Designing a minibinder against a halobacterial universal stress protein

The target is a nucleotide-binding universal stress protein of the UspA family, from Halobacteria.

Target sequence: MTFVVPFDGSELATAALDRAVTLGDALGEPVVAVSVVRRNDAPYARKKGWLDADEPFDLETIVERLREQVAEAAPDAEFRHTTIGRFTTDSEVARAIRGLTREVDATVVFVGSDNAGRIVSSLSSIGTKVATDVAYDVYIVRS

Starting binder: DYVIKYVRIKDKNGEIEYIILPPSNLSPESLELAFKLAKVQAKRMLKEDKSPVTIDIEFEKDGKTYSSEMKIDEENLEQ

The predicted pose of the binder on its target:
């Protein structure tokens, strides 16, 4: 049983990570933070705060900075990353995250949202057709 | 046809957290896990003086909606 947190350094992702660790400690469950990095996308990485404005793209630097943010927020959490193509859509990022959750046999994925009610309603309207190969529950954390 | 089941945790201020149980993962085991998570969080909220805390469950089967609400307090913490 493993709890997974998609992590991009945002306040919402940090709140989700904090909650996952708190509940994981209570249940004796390990936590894995997962990040998706677009290869050679320096503008995106700068927008996310993973690179400084004058830094060239360097995958190792970005991965280490994300790892450090995870370690600061959740010292006992494991960190994993994957890379995808530069010109990928947000749907492709979400698919990569789902791939990582399957690799660790996630039982719960923690996500942060300040619009949890709308997310619940959207999932209800899409139902079985969208969630047919999802093998975990989703904990929605509010910040 | 099928509505995503959820477990909702609400404190005295109306602040809410959700546990979504996708249809593809819906099972007695996934529901039990969702309940364990909700109870742990509800107990934390009580310790933070956020009572009353409620846990709501909602799902739909065969066009019929089922729901249940439980108020969490010191009397039923051990359940």
């Amino acid at each position: 049983m493993t709890f997974v947190v998609p992590f991009d350094g945002s306040e919402l992702a940090t709140a989700a990570l904090d909650r996952a660790v708190t509940l994981g400690d209570a249940l004796g469950e390990p936590v894995v933070a997962v990040s998706v990095v677009r290869r050679n996308d320096a503008p995106y990485a700068r927008k996310k705060g993973w690179l400084d404005a004058d830094e060239p793209f360097d995958l190792e630097t970005i991965v280490e900075r994300l790892r450090e943010q995870v370690a600061e927020a959740a010292p006992d959490a494991e960190f994993r990353h994957t890379t995808i193509g530069r010109f990928t859509t947000d749907s492709e990022v979400a698919r990569a995250i789902r791939g990582l959750t399957r690799e660790v046999d996630a039982t719960v994925v923690f996500v942060g949202s300040d619009n949890a009610g709308r997310i619940v309603s959207s999932l209800s309207s899409i139902g079985t057709k969208v969630a047919t190969d999802v093998a975990y529950d989703v904990y929605i954390v509010r910040s | 046809d099928y509505v995503i089941k959820y477990v909702r945790i609400k404190d005295k201020n109306g602040e809410i957290e959700y546990i979504i149980l996708p249809p593809s993962n819906l099972s007695p085991e996934s529901l039990e896990l969702a309940f364990k998570l909700a109870k742990v969080q509800a107990k934390r909220m009580l310790k933070e003086d956020k009572s009353p805390v409620t846990i709501d469950i909602e799902f739909e089967k065969d066009g019929k909606t089922y729901s249940s609400e439980m108020k969490i307090d010191e009397e039923n913490l051990e359940q």

Every structure and outcome here is a computed prediction, and none rests on a binding measurement.

The first trial changes binder Leu21 to Asn and Leu37 to Ile, and computed binding goes down. Leu37, on the binder's first helix, lies against target Phe3, Leu23, Leu27, Val108 and Tyr139. Isoleucine, which branches nearer the backbone, misses Leu23 and Val108. Loop residue Asn21 gains a hydrogen bond to target Asp137, but the binder's strands lose contact with target Val120. The lost hydrophobic contact may outweigh the new bond. The starting design remains the incumbent, the best so far.

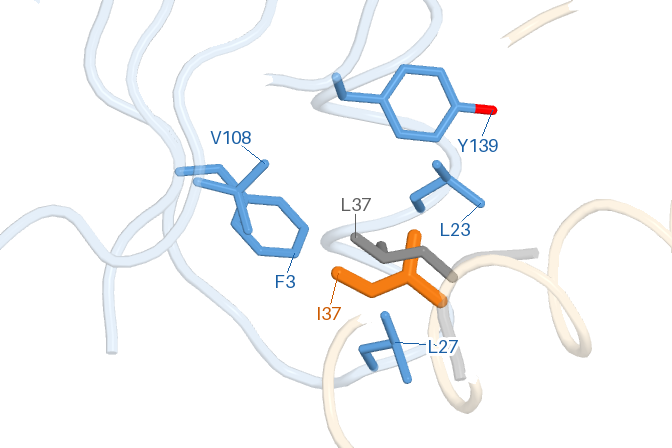
Leu37 to Ile among target Phe3, Leu23, Leu27, Val108 and Tyr139, with the old side chain gray, the new one orange and target residues blue. The close-ups each come from a single predicted structure, whose polar contacts are dashed; only those that persist from model to model count as bonds in the text.

Trial 2 takes binder Ile9 to Met and Val40 to Lys. The pair is predicted to be tolerated, with no real gain, so the incumbent stays. Met9, on the first strand, reaches target Tyr139, which isoleucine only grazed. On the helix, Lys40 trades valine's contacts with target Leu23 and Ala26 for one with Leu27. This position may be exposed enough for lysine to use its carbon chain while leaving its charge in water.

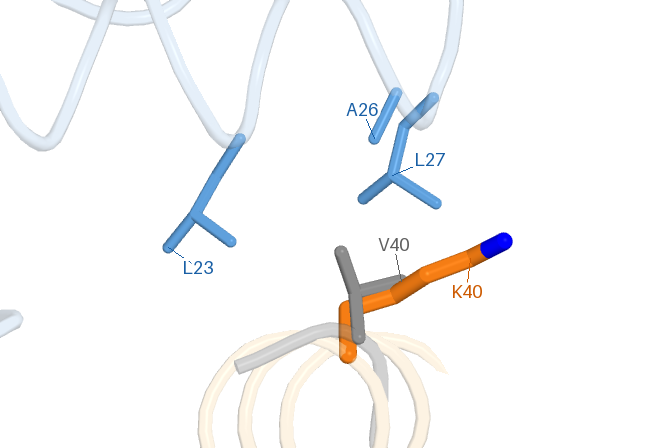
Val40 to Lys beside target Leu23, Ala26 and Leu27.

With binder Glu17 to Asp and Leu37 to Phe in trial 3, the modelled interface deteriorates sharply. Asp17, on the second strand, keeps the salt bridge to target Arg19 but loses target Tyr139, while Phe37 loses target Leu23. The binder settles differently, and the backbone hydrogen bond to target Ile140 passes from binder Tyr18 to Ile19. A bulky ring at 37 could force this slip, though the trial cannot separate the replacements.

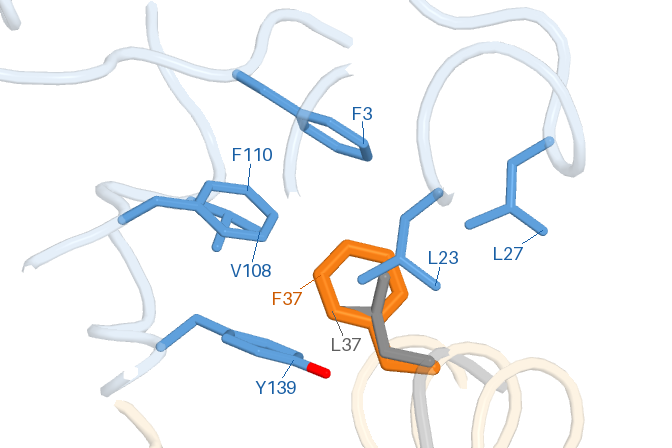
Leu37 to Phe among target Phe3, Leu23, Leu27, Val108, Phe110 and Tyr139.

Trial 4 combines binder Glu17 to Gly with Glu48 to Asp, and the predicted effect is strongly negative. Neither side chain at 48 makes lasting contact with the target, which points to position 17. Glycine gives up the salt bridge to target Arg19 and the hydrogen bond to target Tyr139, and its flexibility generally suits strands poorly.

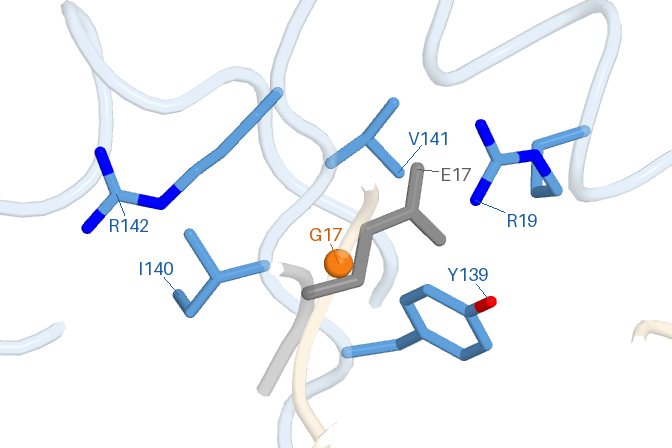
Glu17 to Gly near target Arg19, Tyr139, Ile140, Val141 and Arg142.

In trial 5, binder Tyr2 to Thr and Ala34 to Tyr are together predicted to be very damaging. The binder can no longer be placed reliably, so there are no new contacts to read. Tyr2 had no lasting target contact, whereas Ala34, on the helix, just brushed target Asp137. There may be no room for a ring there, although an effect of Thr2 on the fold cannot be excluded.

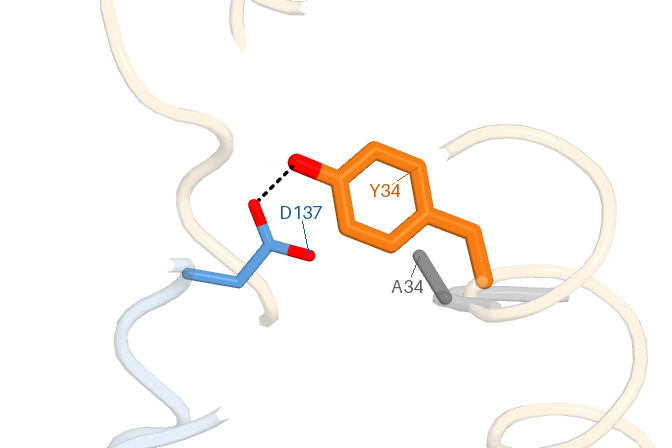
Ala34 to Tyr beside target Asp137.

Trial 6 changes binder Ile16 to Glu and Pro22 to Asn. Computed binding goes up, and this design becomes the incumbent. Pro22, in the loop after the second strand, simply rested against target Val134. Asn22 hydrogen-bonds to the backbone of target Val134 and Tyr136, touches Ala131, and bonds through its own backbone to Asp137. An amide suits a target loop with backbone groups on offer. Glu16, like isoleucine, only skims target Arg142, so Asn22 is the likelier source of the gain.

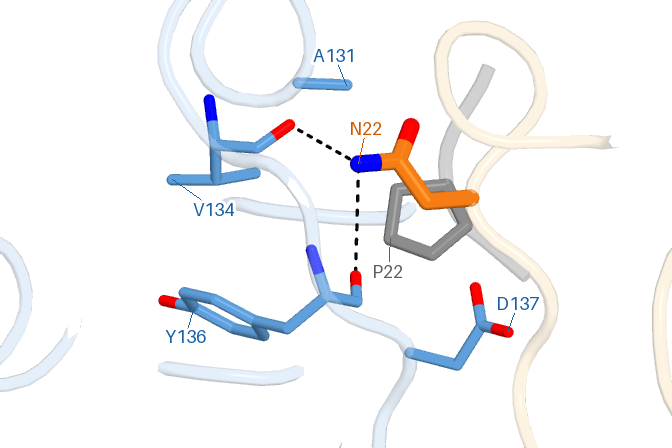
Pro22 to Asn beside target Ala131, Val134, Tyr136 and Asp137.

Binder Leu37 to Glu and Gln41 to Asp make up trial 7, and computed binding goes down steeply. No dependable placement of the binder emerges. Leu37 occupied the hydrophobic patch around target Phe3, Leu23 and Leu27, and Gln41 hydrogen-bonded to target Arg19. Aspartate might suit that arginine, but burying glutamate's charge in the patch is probably very costly.

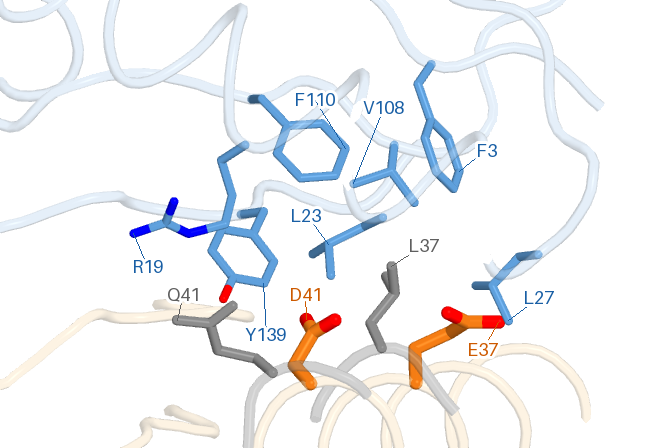
Leu37 to Glu and Gln41 to Asp, laid onto the incumbent's pose near target Phe3, Arg19, Leu23, Leu27 and Tyr139.

Trial 8 pairs binder Glu17 to Asp with Ser30 to Arg. The combination is predicted to be advantageous and becomes the incumbent, carrying Glu16 and Asn22 with it. Ser30, on the helix, hardly reached target Asp137; the longer arginine lies against target Thr107 and hydrogen-bonds to the backbone of Ala135. Asp17 holds both target Arg19 and Tyr139 this time, and binder Glu16 gains a salt bridge and a backbone hydrogen bond with target Arg142. Either replacement may contribute. Since aspartate is acceptable here, Phe37 looks the likelier problem in trial 3.

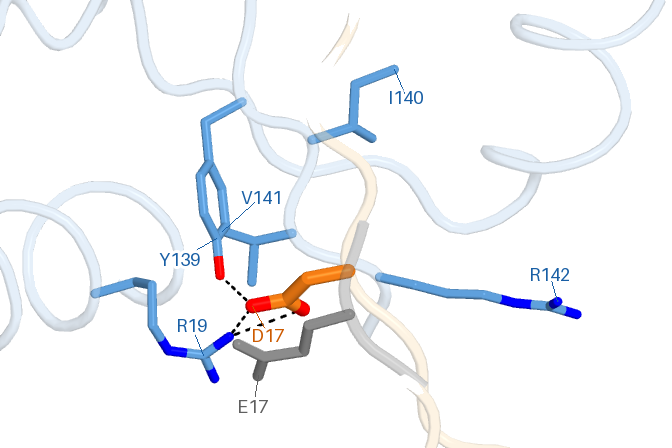
Glu17 to Asp near target Arg19, Tyr139, Ile140, Val141 and Arg142.

For trial 9, binder Ser24 to Arg and Arg30 to Phe, the predicted effect is negative. Loop residue Arg24 keeps serine's contact with target Thr132 and adds a hydrogen bond to its backbone. Phe30 still touches target Thr107 but cannot bond to the backbone of Ala135, and binder Asn22 and Asn25 also lose contacts nearby. This suggests that position 30 benefits from a polar tip as well as reach.

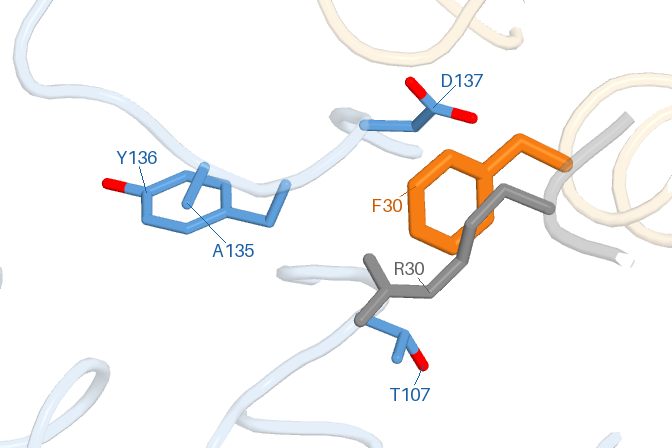
Arg30 to Phe near target Thr107, Ala135, Tyr136 and Asp137.

Trial 10 changes binder Lys36 to Arg and Gln41 to Lys, both on the helix, and is predicted to be harmful. Arg36 touches target Leu27 as lysine did. Lys41 stays against target Arg19 but brings a positive charge where binder Arg44 already places one, so repulsion is a plausible cause. Binder Glu16 also loses its backbone bond to target Arg142.

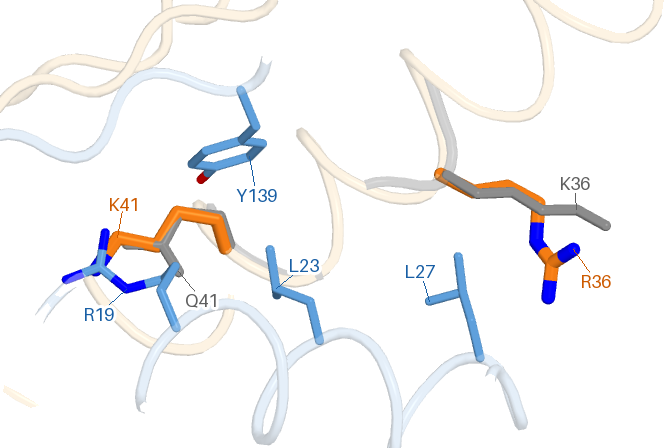
Gln41 to Lys and Lys36 to Arg near target Arg19, Leu23, Leu27 and Tyr139.

When trial 11 takes binder Asn22 back to Pro and Arg44 to Lys, the modelled interface deteriorates. Lys44 behaves like arginine, touching target Thr22 with its charge near Arg19. Proline rests against target Val134, Tyr136 and Asp137, but has neither a side-chain amide nor a backbone NH, and asparagine's hydrogen bonds disappear. This mirrors trial 6 and strengthens the case for Asn22.

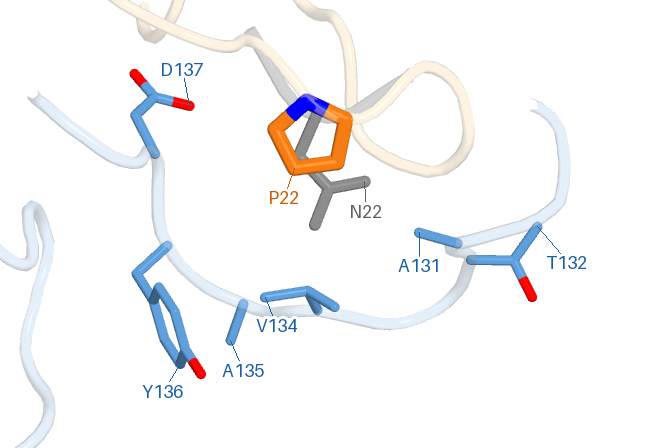
Asn22 to Pro beside target Ala131, Thr132, Val134, Ala135, Tyr136 and Asp137.

In trial 12, binder Ser24 to Lys and Val40 to Ala are predicted to be harmless, though no better, and the incumbent stands. Lys24 preserves the contact with target Thr132. Ala40 largely withdraws from target Leu23 and Ala26, while binder Leu33 and Leu37 pick up target Val108. Taken with trial 2, this suggests that position 40 is permissive.

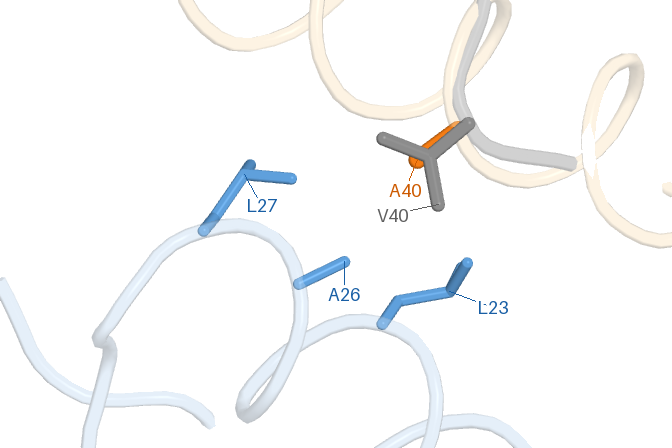
Val40 to Ala beside target Leu23, Ala26 and Leu27.

Trial 13 introduces binder Asn25 to Asp and Glu58 to Asp. Computed binding goes down. Asn25, in the loop, hydrogen-bonded to the backbone of target Val134 and Ala135; aspartate cannot donate to backbone carbonyls and scarcely meets Ala135. Binder Asn22 loses some of its bonds too. On the third strand, the shorter Asp58 drops glutamate's hydrogen bond to target Ser124. Either loss could matter.

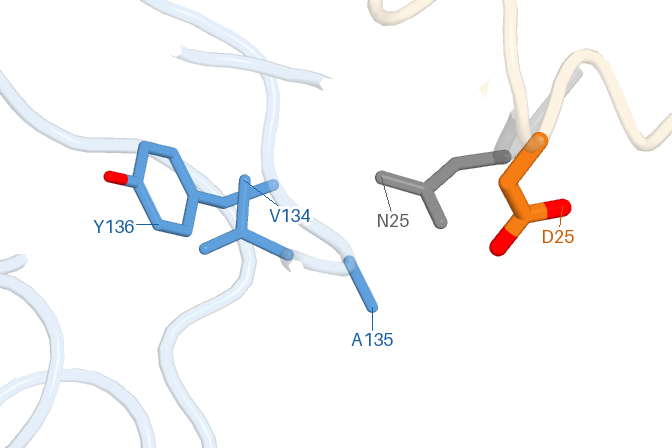
Asn25 to Asp beside target Val134, Ala135 and Tyr136.

Binder Asp17 to Ser and Arg44 to Gln, in trial 14, are predicted to be highly damaging. Ser17 still hydrogen-bonds to target Arg19, but the salt bridge and the hydrogen bond to target Tyr139 are gone. Gln44 removes a positive charge near target Arg19 and mostly lets go of Thr22. Easing that repulsion apparently does not compensate, and as in trial 4 the missing acid at 17 is the leading suspect.

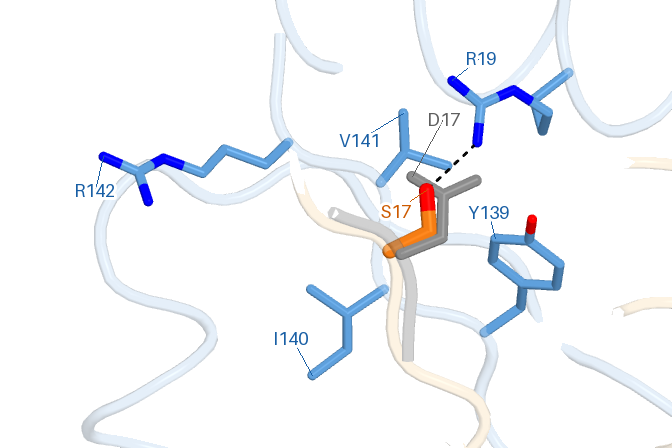
Asp17 to Ser near target Arg19, Tyr139, Ile140, Val141 and Arg142.

Trial 15 combines binder Asn25 to Asp with Lys36 to Arg, and the predicted effect is negative. Arg36 again keeps the contact with target Leu27. Asp25 again loses its bonds to the target loop, and binder Asn22 loses those to target Ala131 and Tyr136, just as in trial 13. Seeing the same losses with a different partner replacement implicates Asp25.

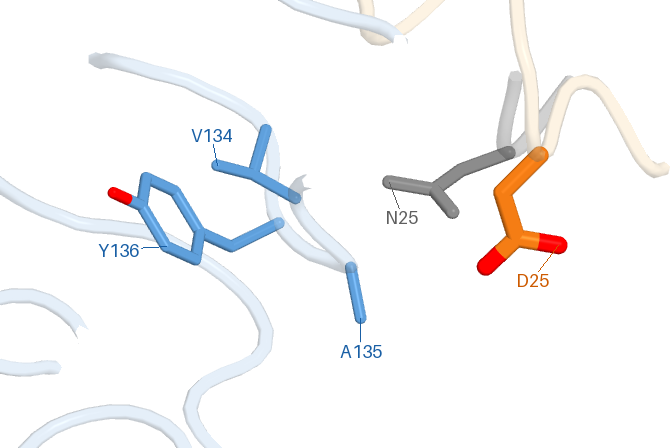
Asn25 to Asp next to target Val134, Ala135 and Tyr136.

With binder Glu16 to Val and Asp17 to Lys in trial 16, computed binding goes down sharply. The salt bridges to target Arg142 and Arg19 both vanish. The binder sits differently: Lys17 takes over the backbone bond to Arg142, and binder Tyr18 moves from target Ala116 and Gly117 toward Arg19 and Tyr139. A positive charge near these arginines probably worsens the loss of the acids.

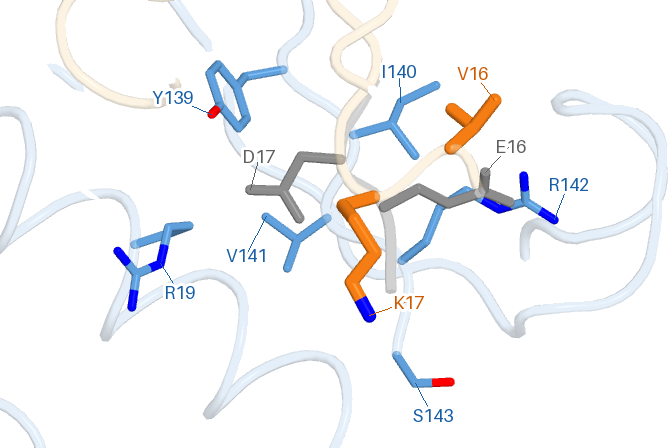
Asp17 to Lys and Glu16 to Val near target Arg19, Tyr139, Ile140, Val141 and Arg142.

Trial 17 changes binder Asp17 to Pro and Leu33 to Tyr, and the modelled interface deteriorates greatly. On the helix, Tyr33 retains leucine's contacts with target Met1 and Phe3 and adds a hydrogen bond to target Glu29. Pro17 touches target Tyr139 but forms no salt bridge, and binder Glu16 loses its backbone bond to target Arg142. Proline probably distorts the strand, which may mask whatever Tyr33 does.

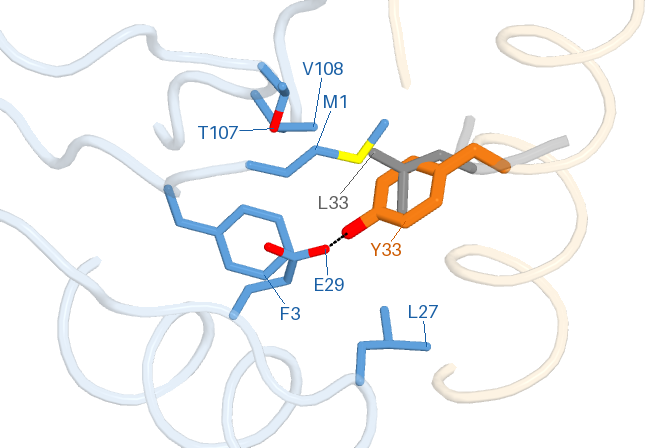
Leu33 to Tyr near target Met1, Phe3, Leu27, Glu29, Thr107 and Val108.

The best design overall is the incumbent from trial 8, which differs from the start by Ile16 to Glu, Glu17 to Asp, Pro22 to Asn and Ser30 to Arg.

Final binder: DYVIKYVRIKDKNGEEDYIILNPSNLSPERLELAFKLAKVQAKRMLKEDKSPVTIDIEFEKDGKTYSSEMKIDEENLEQ

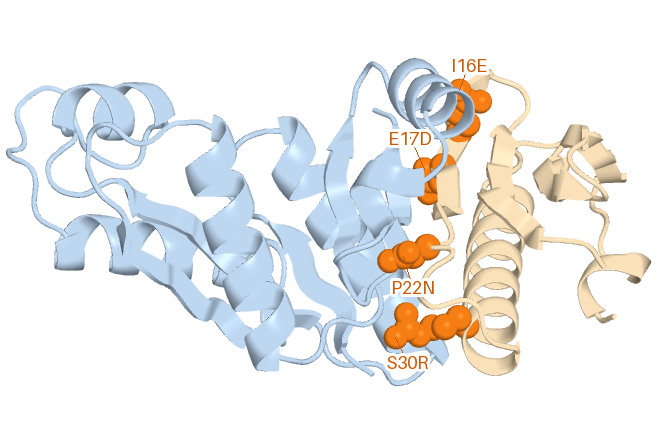
The whole final complex, with the target pale blue, the binder pale orange and side chains that differ from the start as orange spheres.

For this target, the predictions favor a binder strand that pairs with the target's backbone at Val138, Ile140 and Arg142. Binder Tyr18 and Ile20, never varied here, supply hydrophobic contact around target Val120. Binder position 17 wants an acid facing target Arg19 and Tyr139: every design with glycine, serine, lysine or proline there is predicted to be much weaker. Glu16 adds a salt bridge to target Arg142.

Along the target loop around Val134 and Ala135, the predictions favor hydrogen-bond donors, namely binder Asn22, Asn25 and Arg30, over proline, aspartate and phenylalanine respectively. On the binder's helix they favor Leu37 in the patch formed by target Phe3, Leu23 and Leu27, rather than isoleucine, phenylalanine or glutamate. Position 40 appears forgiving, and 24 accepts lysine. A large side chain at 34 and a positive charge at 41 are best avoided. Because the replacements came in pairs, these preferences are inferences, firmest where several trials agree, as at binder positions 17, 22, 25 and 37.